Engineer: The target is adenylate kinase isoenzyme 6 homolog from Plasmodium falciparum: MKRKVPNIIITGVPGSGKSTLCEELKEIINKELLKRNDMEGFEMTHLNLSNIIKDERLYKEFDDELDASIYSEELLNEYLKKKYKLEKGGYIIDFHDINFVKDVDIIDKIFLLTIQTNFLYERLEKRNYTKEKIKNNIECEIFQVIKEDILDHFPNTNILQEIENNDLQQYDNNLSIIKNWVLSYI

The starting minibinder has 64 residues: MTVPELAEAAAGMPTPDALQFLDEALDDLIDRYKAVKDTDPEEAERLMEAILGTFKLKAQVSQR

Co-folded model of the target and the binder:
Amino acid sequence: MKRKVPNIIITGVPGSGKSTLCEELKEIINKELLKRNDMEGFEMTHLNLSNIIKDERLYKEFDDELDASIYSEELLNEYLKKKYKLEKGGYIIDFHDINFVKDVDIIDKIFLLTIQTNFLYERLEKRNYTKEKIKNNIECEIFQVIKEDILDHFPNTNILQEIENNDLQQYDNNLSIIKNWVLSYI
Amino acid sequence: MTVPELAEAAAGMPTPDALQFLDEALDDLIDRYKAVKDTDPEEAERLMEAILGTFKLKAQVSQR
Repeated sequence: MKRKVPNIIITGVPGSGKSTLCEELKEIINKELLKRNDMEGFEMTHLNLSNIIKDERLYKEFDDELDASIYSEELLNEYLKKKYKLEKGGYIIDFHDINFVKDVDIIDKIFLLTIQTNFLYERLEKRNYTKEKIKNNIECEIFQVIKEDILDHFPNTNILQEIENNDLQQYDNNLSIIKNWVLSYI
Repeated sequence: MTVPELAEAAAGMPTPDALQFLDEALDDLIDRYKAVKDTDPEEAERLMEAILGTFKLKAQVSQR
């Protein structure tokens, strides 16, 4: 059964530009939906899962020594089911991990933001990440860990589209690519 | 090459040549890191430190 508005995942390592892109994408898509008479009552909603997990404490423990938390897939899925209507569509899901998705059919498309490692290093350093955290994210991008997770988790490999997000020109082009995909879905 | 050796070599080059040289060095370091990550943890750590140091050097060269 096809949803009237899609659910999409925008993913990538921290520093790849997900949240800024997702918030602007929500705005430009919703502007286009307002122009369509058959889309009354439909809109795209940006789900920043990192913020949701933090704000709603969707983790079983917090590691004070490392100032880190490990999110709970169970708590996250329970919260999303209670708070949102994912089956109806219209969600821009923003997260660096896709393994929480239990029902793969709820996701219509995945856009993976990739970034050249030298640009990633600069962005992570500006975030004041520790050397170890920078190292872990650089390693994740080098080995394409998120891409491999997607290919292992989702049986239909056509769900994945990789897009480079190294600079403002690519960013603007990526907004157009994703917007056009969403509008053509509808 | 070590990061100090890369820095010395890059200092002797025009900026565009230095950046290309450092990009080639990064490609080599990353390939070697991939090759040893699962089998030689000491060399993998040494290579990751060199990768991070070369990123920093490239940023410095781009600013000169």

Where do they meet?

Analyst: Binder helices 2 and 3 cover a helical patch of the target. Its Y121, I138, I142 and F143 offer hydrophobic surface, while its K131, K135 and E139 form salt bridges with binder E49, E45 and K37, respectively. All structures and binding effects here are computed predictions, not experimental findings.

Engineer: Is F55T an improvement over the start, our initial reference?

Analyst: No, it's a predicted step backward. The phenylalanine on helix 3 lies against target T117, N118, Y121 and I138, whereas threonine reaches only T117 and Y121. Neighbouring binder residues take up some contacts, but the E45 salt bridge is lost. A small polar side chain probably covers this patch poorly.

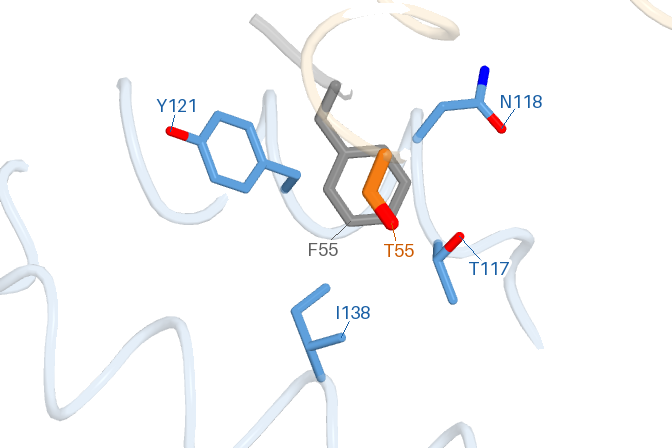
F55T beside target T117, N118, Y121 and I138, with the old side chain gray, the new one orange and target residues blue. These views use one predicted model apiece and draw its polar contacts as dashes; a bond that most other predictions lack is treated as absent in the text.

Engineer: Is E45S neutral as far as binding goes?

Analyst: No, it's predicted to be highly detrimental. Serine lacks the charge that pairs this helix 3 position with target K135. That loss may matter, but the candidate has no reliably placed complex to inspect.

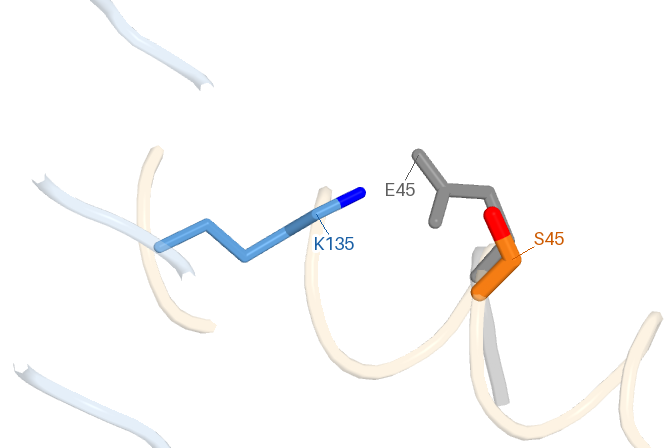
E45S with target K135.

Engineer: How does F55M compare with the reference in affinity?

Analyst: It falls far short in the predictions. Methionine is hydrophobic, but trades the flat ring beside target Y121 for a flexible chain. How this candidate docks is uncertain, so its contacts can't supply an explanation.

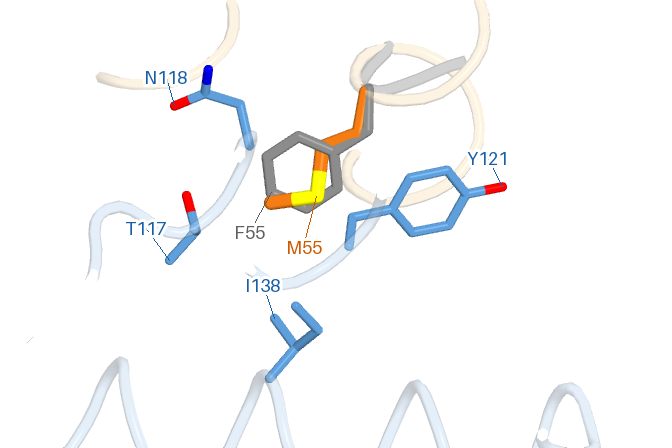
F55M with target T117, N118, Y121 and I138.

Engineer: Does V3I make the binder stickier?

Analyst: Yes, slightly stickier as modelled, and it becomes the reference. Neither side chain at this helix 1 position keeps a steady hold on the target, so contacts don't explain the gain.

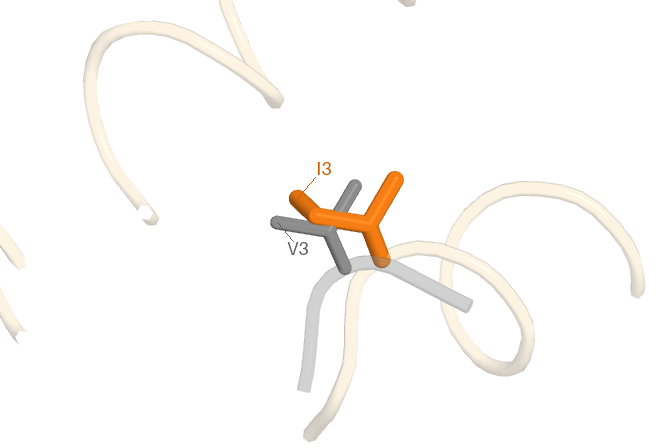
V3I, with no target residue near enough to draw.

Engineer: Is Y33V/M48S/K56Y an improvement?

Analyst: No, it's a large predicted step backward. In the reference, Y33 on helix 2 hydrogen-bonds to target E139 and leans on I142 and F143. On helix 3, M48 meets target K135 and I138, while K56 grazes Y121 and E125. The candidate has no trustworthy bound arrangement, and no single substitution can be blamed.

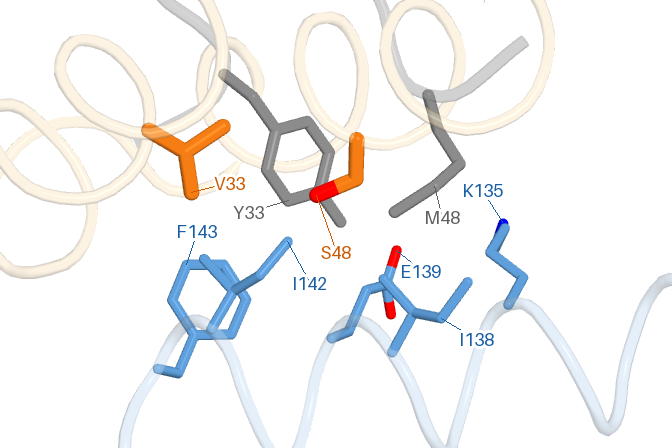
Y33V and M48S with target K135, I138, E139, I142 and F143.

Engineer: Is Y33V alone a neutral change?

Analyst: No, it's computed to be beneficial, and it is carried forward. Valine gives up the hydrogen bond and touches only target F143. However, binder M48 now reaches target E139 and I142, and binder I30 reaches T117, although L52 and F55 each lose some contact. The smaller residue may let the helices settle differently. The preceding setback therefore probably involves M48S, K56Y or their combination with valine.

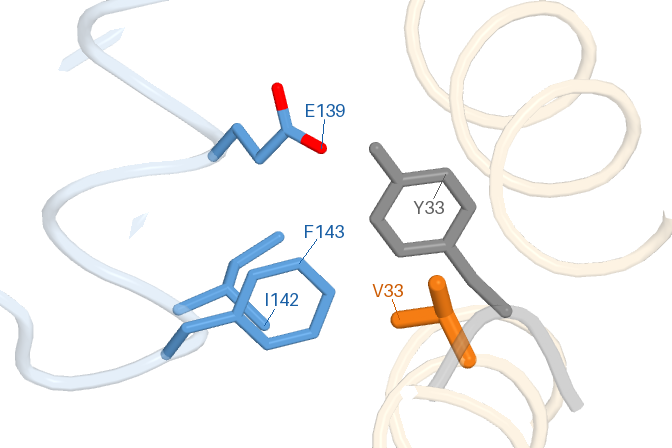
Y33V with target E139, I142 and F143.

Engineer: How does F21L/V33Y/F55M compare with that reference?

Analyst: Its predicted affinity falls far short. Position 21 on helix 2 has no lasting target contact either way. Tyrosine regains its hydrogen bond to target E139, while the contacts just gained by binder I30 and M48 disappear. M55 keeps the ring's partners and adds target I138. Earlier single substitutions cast suspicion on both V33Y and F55M, despite their added contacts.

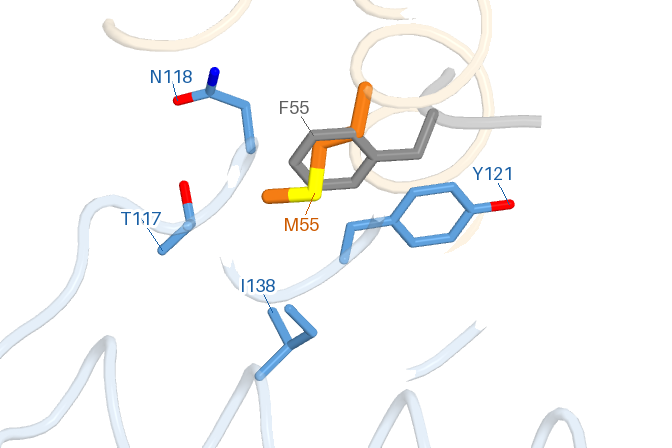
F55M with target T117, N118, Y121 and I138.

Engineer: Does A59M make it stickier?

Analyst: Yes, it's expected to be slightly stickier, and it joins the reference. Alanine on helix 3 has no consistent partner, while methionine reaches target Y121. The longer side chain plausibly buries more of that ring.

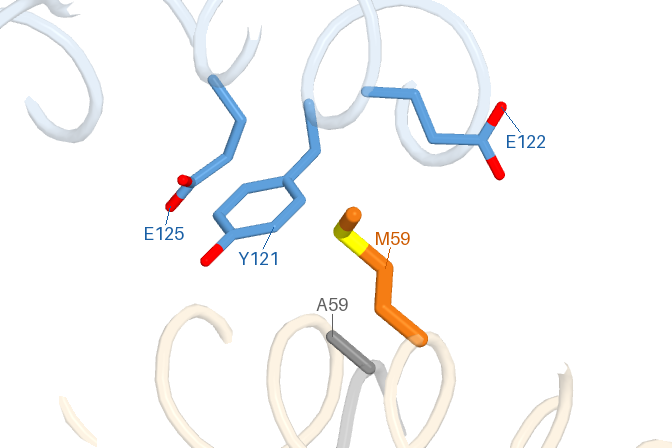
A59M with target Y121, E122 and E125.

Engineer: Is L26I/V33F/F55L an improvement?

Analyst: No, modelled binding takes a step backward. I26 on helix 2 now brushes target T117, F33 extends from F143 to E139 and I142, and L55 retains T117, N118 and Y121. Binder K37 gains a salt bridge to target E139, while binder M48 loses E139 and I142. These mixed changes identify no clear cause.

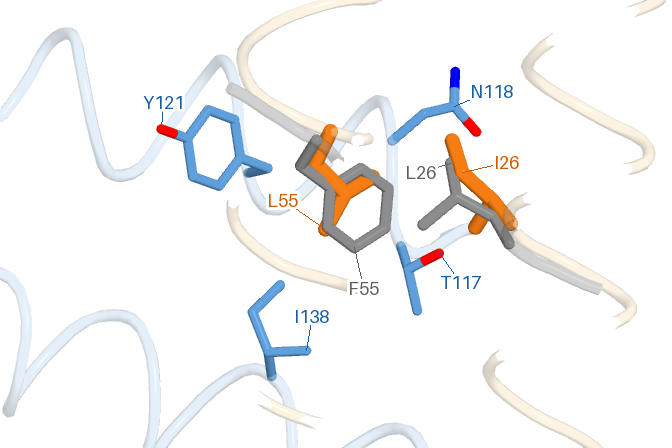
F55L and L26I with target T117, N118, Y121 and I138.

Engineer: Is V33F/F55L/K58R neutral?

Analyst: No, it's predicted to be beneficial and becomes the reference. F33 again covers target E139, I142 and F143, with the same shifts at binder K37 and M48. L55 now also reaches target I138, and R58 on helix 3 rests against N118, which lysine only skims. Arginine's broad polar tip may suit that amide. Still, this candidate differs from the previous one both in having R58 and in keeping L26, so neither gets sole credit.

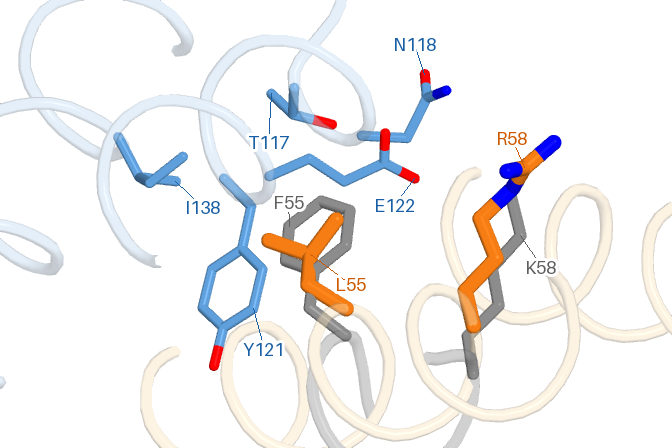
F55L and K58R with target T117, N118, Y121, E122 and I138.

Engineer: How does L26I/D28E/F33Y compare in affinity?

Analyst: It closely matches the reference in the predictions and isn't kept. On helix 2, either residue at 26 grazes target T117, and neither at 28 has a steady partner. Tyrosine adds a hydrogen bond to target E139 but loses I142, and binder M48 and L55 lose target I138. The gains and losses may cancel.

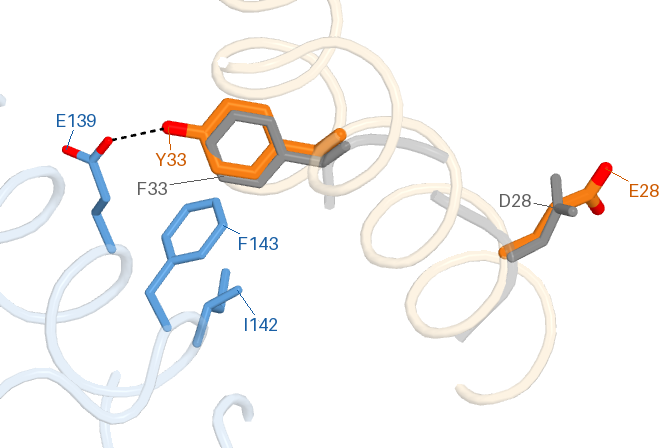
F33Y and D28E with target E139, I142 and F143.

Engineer: Does I30R make the binder stickier?

Analyst: No, it's modelled as less sticky. This helix 2 position keeps its contact with target I142 and adds a hydrogen bond to T117. Placing a charge against hydrophobic I142 may cost more than that bond returns.

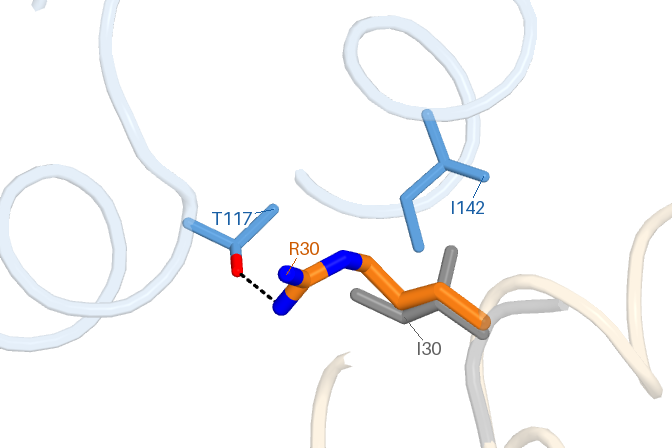
I30R with target T117 and I142.

Engineer: Is E45S an improvement on the current reference?

Analyst: No, predicted binding is on par, so E45 stays. Serine loses the salt bridge to target K135 and finds no steady replacement. Given its large penalty in the starting design, the revised interface may depend less on that bridge.

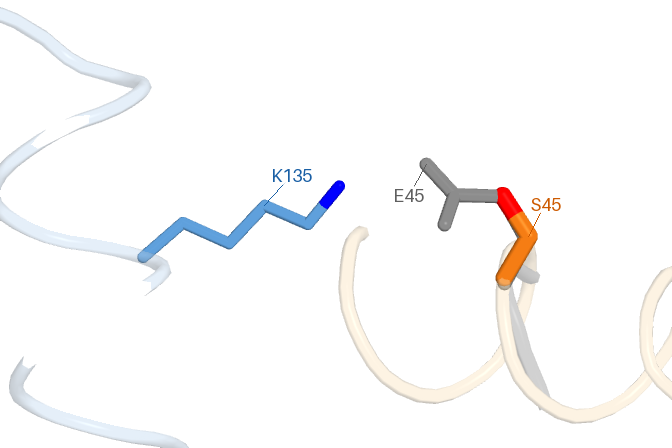
E45S with target K135.

Engineer: Is L26I/E49D/L55F neutral?

Analyst: No, it's computed to be detrimental. Position 26 loses its faint contact with target T117, and the shorter acid at 49 on helix 3 switches its salt bridge from target K131 to K135. F55 keeps leucine's partners, but binder K56 loses target Y121 and binder M59 loses E125, while other contacts form. Either the switched bridge or the bulkier ring could contribute.

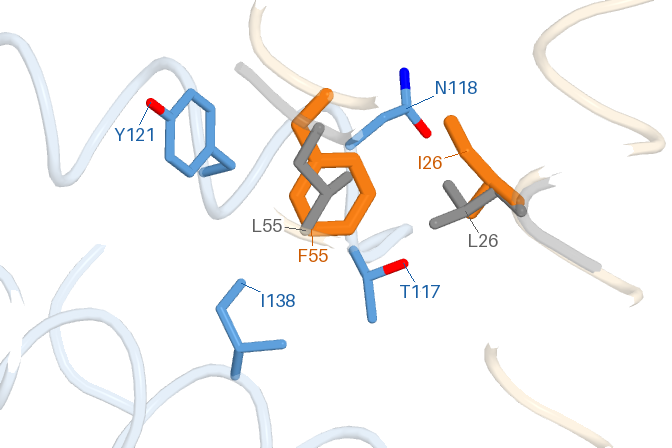
L55F and L26I with target T117, N118, Y121 and I138.

Engineer: Which design is best overall?

Analyst: The one carrying V3I/Y33F/F55L/K58R/A59M relative to the start. It is predicted to bind far better, with a confidently modelled interface: MTIPELAEAAAGMPTPDALQFLDEALDDLIDRFKAVKDTDPEEAERLMEAILGTLKLRMQVSQR

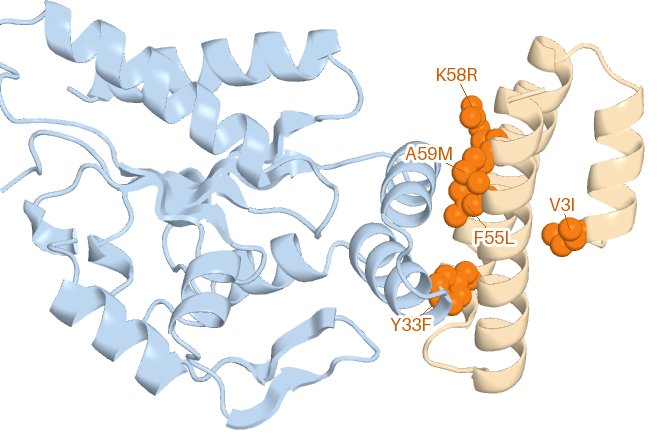
The final complex, with the target pale blue, the binder pale orange and side chains that differ from the start as orange spheres.

Engineer: What does this target want from a binder?

Analyst: The predictions favor hydrophobic cover on two patches. Around target I142 and F143, that means binder I30 and F33, supported by K34. Valine also serves at 33, and tyrosine's hydrogen bond brings no evident advantage. Around target N118, Y121 and I138, they favor L55 together with R58, plus a long hydrophobic side chain at 59. Binder M48 and L52 lie along target K135, while binder K37, E45 and E49 supply complementary charges, though E45 looks dispensable in the final design.

They disfavor arginine at 30 and threonine or methionine at 55, and M48S, K56Y and E49D remain suspect from combinations only. An added contact alone doesn't ensure better predicted binding, and a substitution's effect can depend on the rest of the binder.